Side-chain swaps in an antibody Fv against a Desulfovibrionaceae antibiotic biosynthesis monooxygenase

Target monooxygenase: MNHYKIRYIWGPQGRLSATAQEIVEAATLDEALACKSSWPVERSFHGDCAWAKNPGTSLYYVEAWEAVAC

Starting Fv: VH: EVKLVESGGGLVKPGGSLKLSCAASGFDFENFSMSWVRQSPEKRLEWVAEVEAVYGYKYYPDTVTGRFTISRDNAKNILYLEMSSLRSEDTAMYYCTRFSNTPDYAIGFDYWGQGTLVTVSA VL: DILLTQSPASLSASVGETVTITCRASENIDKALAWYQQKQGKSPQLLVYNADKLAEGVPSRFSGSGSDTQFSLKINTLQPEDFGTYYCQHHSVDLVTFGGGTKLEIK

A model of the two together, with the target as the first chain:
């Protein structure tokens, strides 16, 4: 089991808000995010971050869960 | 109660520099994107800098790019604007503002300071 | 770049009248538009966000409407304290744009 920092992110692109990060124990980034939503997951280039992004937002708006490997 | 207090304005000659400060209180400063908006003597509003809360990205319009630098000190709850190579057209009231969101919608600049006057003239 | 064009540039109206101010965007901005009121000698204050949502503490005589490229701010039953300048505003990823303002004078 690994530890991941998870936070909720929302707002217009370039002016985001977020909750405080919490620690979640899970086997993978995908598993950590699956606790929060069923939204499609996008990974960073190096695979150390992932986002479960709400696909239903408008063009200028982001709503997502972010997970970062500890 | 949200409070934003600007300081550091004054009279400066063209080509000069100034550093503005904005002291923030009454909210969790580090969680909000912060901006500087200026108002010309003709009463036109112009956004001049933004520092994003989550990833720290900084944005500027072309009118000030390369001359202005926004920064923030989350430990002290202070927003800064460093201005260099000042021109007469930079003469304005400079407001510190907070950008706010709900989970569903952008709210916008919901709190403004009272402003600090910058005058650039010979 | 997105441009916001406000009209009229100024207007005069009597207490008790209803007025409408418009803001047109140069491209479709959905409902991503806010309205601000600035009274003489004061900083701007948020009135409306997301085109039609009233900010906290704003009297119900104010209402916003519109989408895409055409937006309006309506003030029912004007009060003496409503005079000042009204601005529309849009933000994108890396830019914020204000309209040129509409000066409302109470007769």
């Amino acid at each position: 089991m690994n530890h991941y920092k998870i936070r909720y992110i929302w707002g217009p692109q370039g002016r985001l808000s977020a909750t405080a990060q919490e620690i979640v124990e899970a086997a993978t980034l995908d598993e950590a995010l699956a606790c929060k939503s069923s939204w499609p997951v996008e990974r960073s280039f190096h695979g150390d971050c992932a986002w479960a992004k709400n696909p239903g937002t408008s063009l200028y708006y982001v709503e997502a869960w972010e997970a970062v490997a500890c | 109660e949200v409070k934003l207090v600007e300081s550091g304005g004054g009279l400066v000659k063209p080509g000069g520099s100034l550093k503005l400060s904005c002291a923030a209180s009454g909210f969790d400063f580090e969680n909000f994107s912060m901006s500087w908006v200026r108002q010309s003597p003709e009463k036109r509003l112009e956004w001049v800098a933004e520092v994003e809360a989550v990833y720290g990205y900084k944005y500027y319009p072309d009118t000030v790019t390369g001359r202005f630098t926004i920064s923030r000190d989350n430990a002290k709850n202070i927003l800064y604007l460093e201005m260099s190579s000042l021109r007469s057209e930079d003469t304005a009231m400079y407001y510190c503002t907070r950008f706010s969101n709900t989970p569903d919608y952008a709210i916008g600049f919901d709190y403004w300071g009272q402003g600090t006057l910058v005058t650039v003239s010979a | 770049d997105i441009l916001l064009t406000q009209s009229p540039a100024s207007l005069s109206a009597s207490v008790g009248e209803t007025v409408t101010i418009t803001c047109r965007a140069s491209e479709n901005i959905d409902k991503a538009l806010a309205w601000y009121q600035q009274k003489q000698g004061k900083s701007p204050q948020l009135l409306v966000y997301n085109a039609d949502k009233l900010a906290e503490g704003v009297p119900s005589r104010f209402s916003g409407s519109g989408s895409d490229t055409q937006f309006s701010l309506k003030i029912n039953t004007l009060q003496p304290e409503d005079f000042g300048t009204y601005y529309c505003q849009h933000h994108s990823v890396d830019l914020v744009t204000f309209g040129g303002g509409t000066k409302l004078e109470i007769k």

The site is a target loop running from Gly11 to Ala20, together with nearby residues including Arg7, Trp10, Trp51, Tyr60, Tyr61 and Glu66. The Fv meets it with all three heavy-chain CDR loops and CDR-L3. Binder residues are marked heavy or light, and numbering is sequential along each chain. All structures and outcomes here are model predictions, so experiments might show different effects on binding.

Step 1, light Val96Ala, ranks worse, and the starting Fv remains the working design. This CDR-L3 valine only grazes target Arg15, and the alanine variant cannot be placed reliably. Trimming it may leave a gap beside the arginine, though so faint a contact explains little.

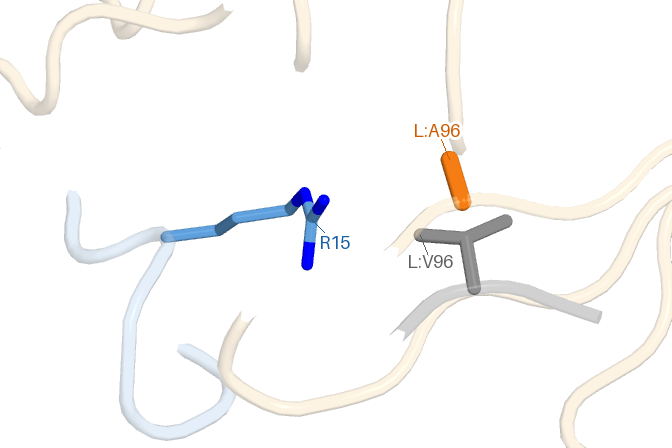
Light Val96Ala beside target Arg15, with the old side chain gray, the new one orange and the target blue. In every panel, a dashed line is a polar contact in that particular model; the description keeps to bonds found in a majority of the models.

Step 2, heavy Tyr55Phe/Phe99Ile, is predicted to be damaging and is dropped. In CDR-H2, heavy Tyr55 hydrogen-bonds to target Trp51 and Glu66, which phenylalanine cannot do without a hydroxyl. In CDR-H3, heavy Phe99 lies against target Pro12 and Arg15, and isoleucine replaces its flat ring with a branched chain. No dependable complex emerges, and either loss could be responsible.

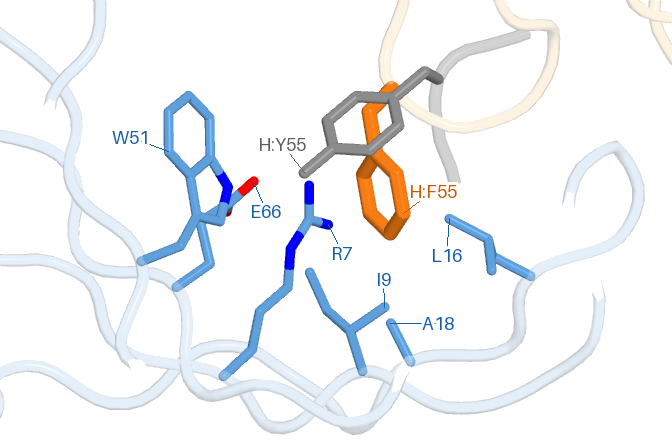
Heavy Tyr55Phe among target Leu16, Trp51 and Glu66.

Step 3, heavy Val54Ala, ranks better and becomes the working design. The CDR-H2 valine rests on target Leu16 and Ser17. Alanine still touches Leu16, while its backbone hydrogen-bonds to target Arg7 and to the Leu16 backbone. Heavy Asn31 also gains a backbone bond with target Ala18. The smaller side chain probably lets the main chains approach closely enough to pair.

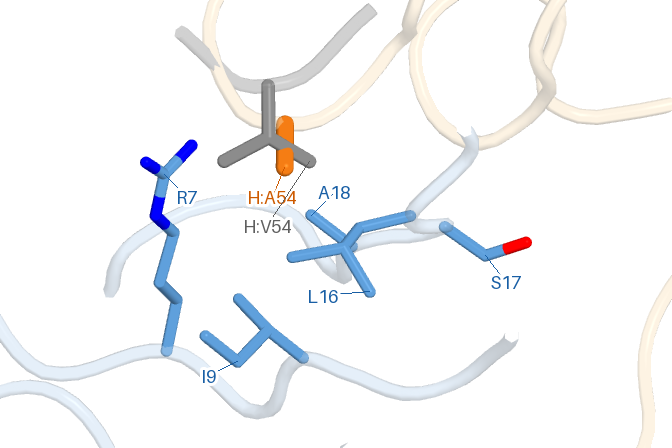
Heavy Val54Ala with target Arg7, Leu16, Ser17 and Ala18.

In step 4, heavy Tyr55Trp/Tyr59Phe ranks far worse and is set aside. Both CDR-H2 tyrosines make hydrogen bonds, heavy Tyr55 to target Trp51 and Glu66, and heavy Tyr59 to the backbone of target Gly14. The swaps remove both hydroxyls and enlarge the ring beside target Ile9 and Leu16. Lost bonds or crowding are plausible causes, but the variant's placement is too uncertain to tell.

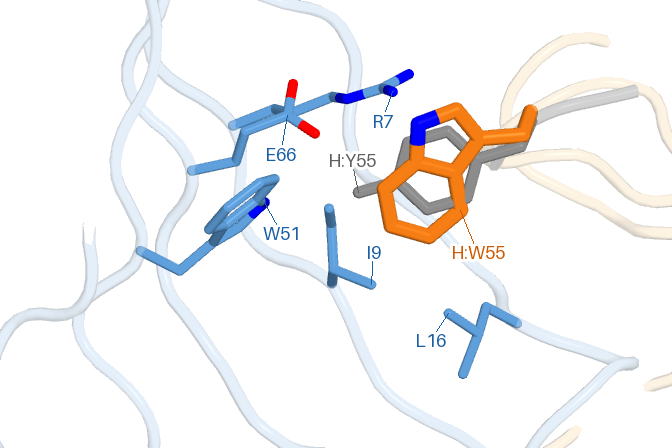
Heavy Tyr55Trp near target Ile9, Leu16, Trp51 and Glu66.

Step 5 combines heavy Asp104Trp/light Val96Asp, which is predicted to be advantageous and is carried forward. Where valine only brushes target Arg15, light Asp96 forms a salt bridge, although the backbones of light Ser92 and Val93 give up their bonds to that arginine. Heavy Asn101 gains a hydrogen bond to target Trp10. Heavy position 104, in CDR-H3, hardly reaches target Tyr61 with either side chain. Charge pairing is an appealing explanation, but neither swap is tested alone.

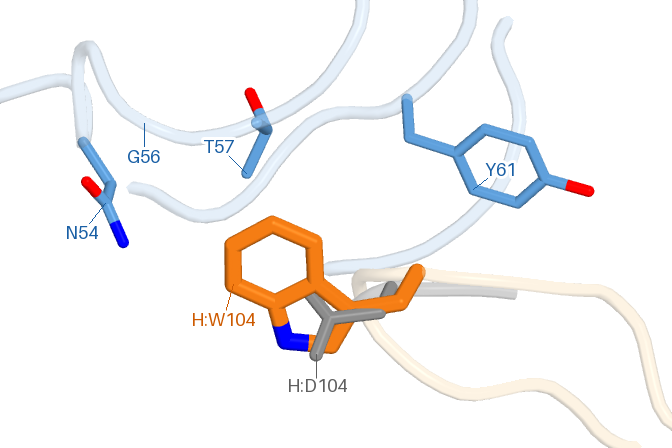
Heavy Asp104Trp with target Asn54, Thr57 and Tyr61.

With heavy Glu50Gln/Pro103Tyr, step 6 ranks far worse, so the working design stands. Heavy Glu50 in CDR-H2 forms a salt bridge with target Arg15, whereas neutral glutamine offers hydrogen bonds to Arg15 and the Gly14 backbone. In CDR-H3, heavy Pro103 sits against target Trp10 and Glu63, and tyrosine shifts to Tyr8 and Trp10. Both the missing charge and the altered loop may contribute.

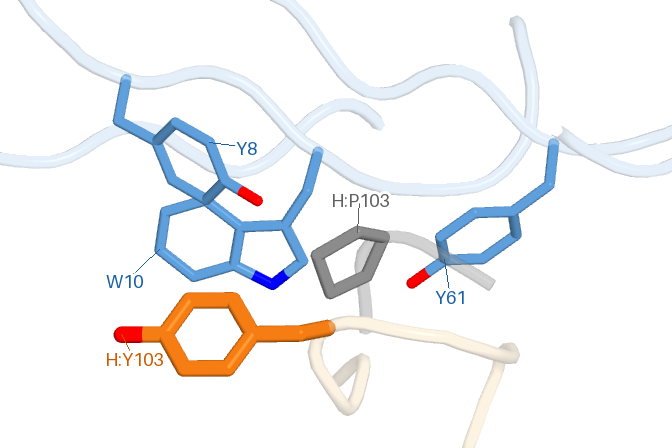
Heavy Pro103Tyr near target Tyr8, Trp10 and Tyr61, with the old binder overlaid on the new pose.

Step 7, heavy Glu50Trp/Glu52Tyr, is predicted to be severely damaging and is discarded. Besides the heavy Glu50 salt bridge, it removes heavy Glu52, which lies along target Gly14 to Leu16 and hydrogen-bonds to the Leu16 backbone. The variant has no trustworthy pose. Large aromatics probably fit poorly where these acids meet the loop.

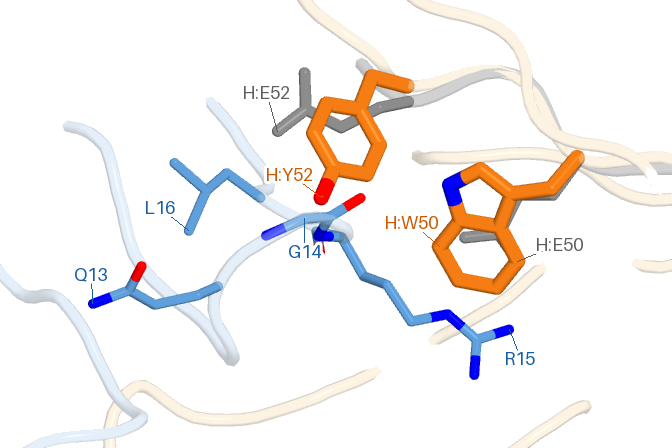
Heavy Glu50Trp/Glu52Tyr by target Gly14, Arg15 and Leu16, with the variant overlaid on the earlier design's pose.

Step 8 tries heavy Pro103Arg/Trp104Asp, which ranks far worse and is not kept. Arginine only skims target Trp10 and Glu63, where proline packs, and makes no salt bridge to the glutamate. Heavy position 104 stays marginal, while heavy Phe99 loses contact with target Pro12. Removing the rigid proline may reshape CDR-H3, though the return to aspartate could also matter.

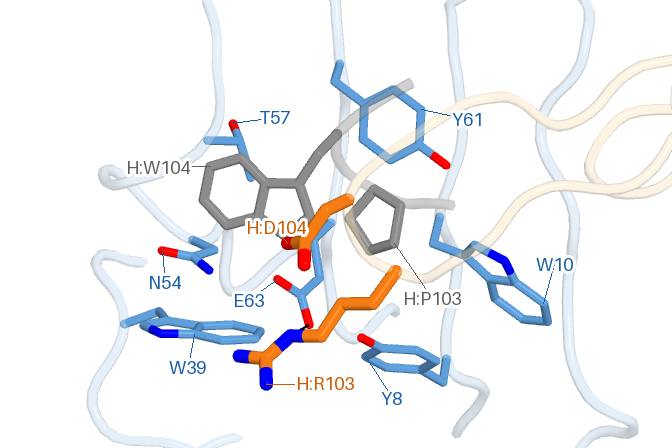
Heavy Pro103Arg/Trp104Asp among target Tyr8, Trp10, Tyr61 and Glu63.

Heavy Asn101Leu/Trp104Leu, in step 9, is predicted to be strongly damaging and is dropped. Heavy Asn101 in CDR-H3 hydrogen-bonds to target Trp10, Ser17 and the Arg15 backbone. Leucine is similar in size, but its side chain cannot make such bonds. Since heavy Trp104 scarcely meets the target, the lost amide is the likelier cause, though the swaps are not separated and no reliable complex is obtained.

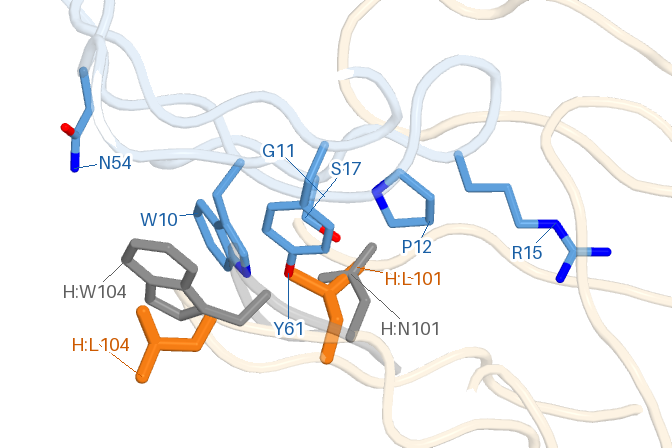
Heavy Asn101Leu/Trp104Leu with target Trp10, Arg15, Ser17 and Tyr61.

Step 10, heavy Thr102Ala/light Ser92Ala, ranks far worse, leaving the working design unchanged. At this stage heavy Thr102 makes only glancing contact with target Trp10, Gly11 and Tyr61, as light Ser92 does with target Arg15. Both swaps remove a hydroxyl, and the variant's placement is uncertain. The contacts do not explain so large a drop.

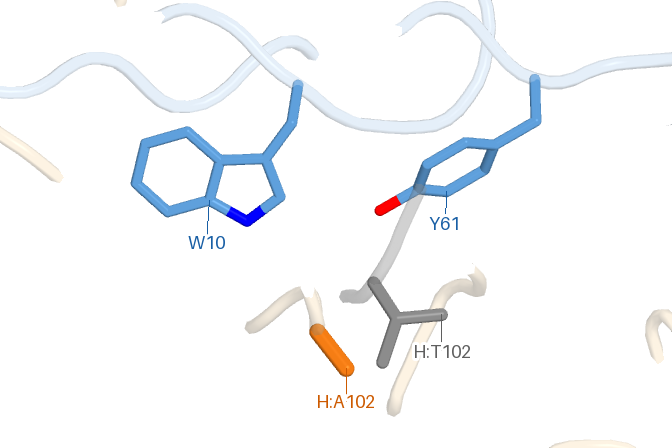
Heavy Thr102Ala beside target Trp10 and Tyr61.

In step 11, heavy Glu50Ala alone is predicted to be highly damaging and is rejected. Alanine has neither the reach nor the charge to pair with target Arg15, and no convincing pose remains. This isolates heavy Glu50 and suggests that its loss also contributes in steps 6 and 7.

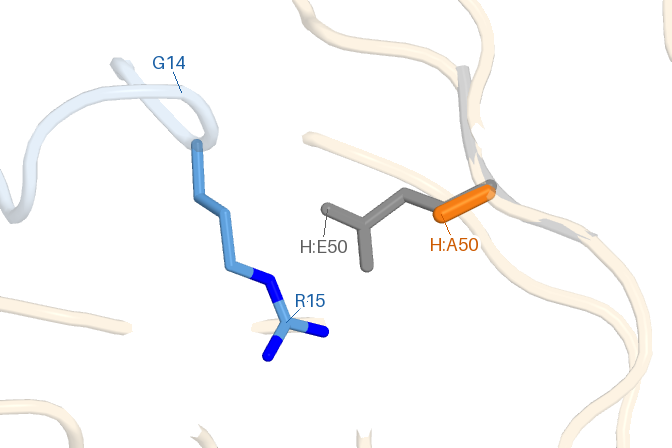
Heavy Glu50Ala by target Gly14 and Arg15, with the variant overlaid on the earlier design's pose.

Step 12, heavy Asn31Thr/light His91Asp, ranks better, and both swaps join the working design. In CDR-H1, heavy Thr31 keeps the backbone pairing with target Ala18, adds a side-chain hydrogen bond to that backbone, and trades contact with target Thr19 for Trp10. Threonine's hydroxyl and methyl seem suited to this mixed surface. Light Asp91, like the histidine, only grazes target Arg15, though its charge may help, and light Ser92 regains its backbone bond there. The gain cannot be assigned to either swap.

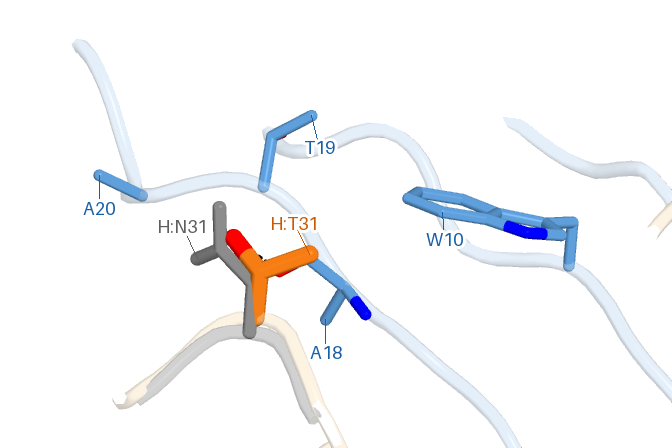
Heavy Asn31Thr with target Trp10, Ala18 and Thr19.

Step 13 brings heavy Ala54Ile/light Val93Glu, which ranks far worse and is set aside. Isoleucine restores branched bulk where heavy Ala54 pairs with the backbone of target Leu16, so crowding would agree with step 3. Glutamate adds charge where light Val93 leans on target Gly14 and Arg15. With no reliable structure for the pair, either could be at fault.

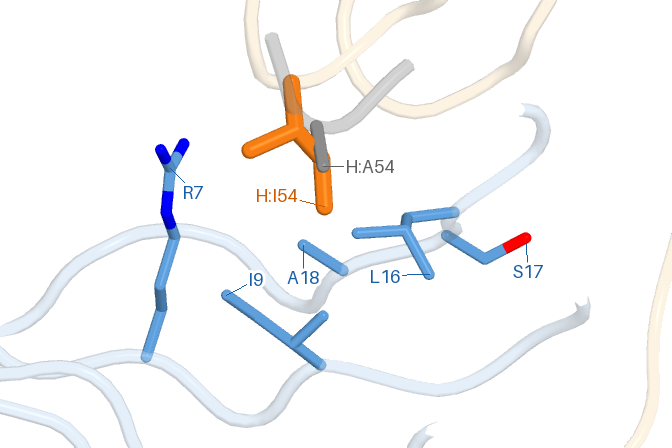
Heavy Ala54Ile near target Arg7, Ile9 and Leu16.

For step 14, heavy Pro103Tyr on its own is predicted to be very damaging, and proline stays. The tyrosine rests on target Tyr8 in place of Trp10 and Glu63. Heavy Asn101 loses a hydrogen bond to target Trp10 and its contact with Pro12, and new CDR-H3 backbone bonds to target Tyr61 apparently do not compensate. Together with steps 6 and 8, this suggests that proline holds the loop in a shape that fits.

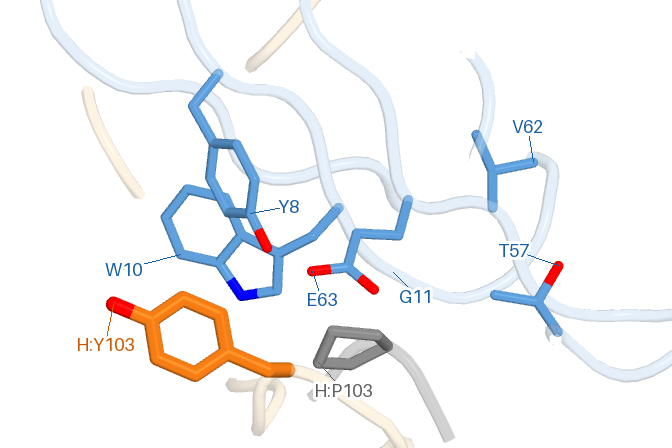
Heavy Pro103Tyr among target Tyr8, Trp10 and Glu63.

Step 15, light Asp96Pro, ranks better and is kept. Proline gives up the salt bridge and hardly contacts target Arg15, but light Asp91 now forms that bridge instead. Light Val93 moves from target Gly14 onto Tyr60. Proline may set CDR-L3 in a shape that presents Asp91, or ease repulsion between nearby acids. Its benefit may therefore depend on step 12.

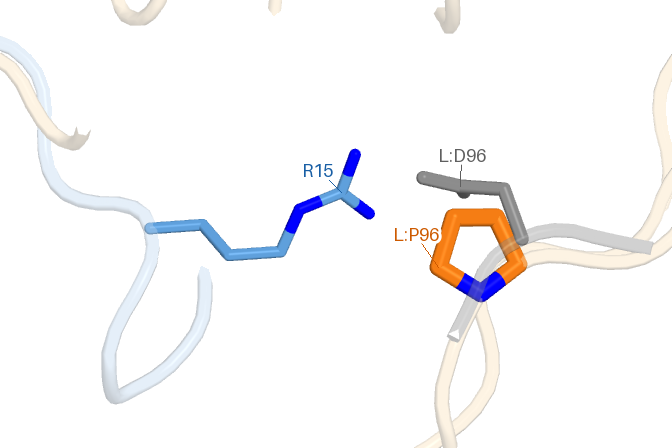
Light Asp96Pro beside target Arg15.

The best design overall comes from step 15 and ranks far better than the start, with a confidently predicted interface. Relative to the starting Fv, it carries heavy Asn31Thr/Val54Ala/Asp104Trp and light His91Asp/Val96Pro.

Final Fv: VH: EVKLVESGGGLVKPGGSLKLSCAASGFDFETFSMSWVRQSPEKRLEWVAEVEAAYGYKYYPDTVTGRFTISRDNAKNILYLEMSSLRSEDTAMYYCTRFSNTPWYAIGFDYWGQGTLVTVSA VL: DILLTQSPASLSASVGETVTITCRASENIDKALAWYQQKQGKSPQLLVYNADKLAEGVPSRFSGSGSDTQFSLKINTLQPEDFGTYYCQHDSVDLPTFGGGTKLEIK

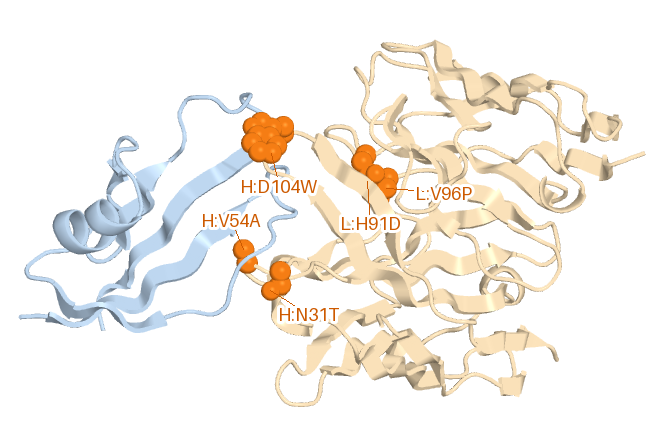
The whole final complex, with the target pale blue, the binder pale orange and side chains that differ from the start as orange spheres.

The predictions favor a binder that meets target Arg15 with acids: glutamate at heavy 50 and an aspartate from CDR-L3, best placed here at light 91 with proline at light 96. Along target Leu16 to Ala18 they favor close backbone pairing, with a small residue at heavy 54. Against target Trp10 they favor proline at heavy 103. Paired swaps give less direct support for threonine at heavy 31, glutamate at heavy 52, tyrosines at heavy 55 and 59, and asparagine at heavy 101, all modelled as hydrogen-bonding to the target, and for phenylalanine at heavy 99. The value of heavy Trp104 remains unresolved. The predictions argue against removing the charge at heavy 50, adding bulk along CDR-H2, replacing heavy Pro103, or exchanging hydrogen-bonding side chains for nonpolar ones.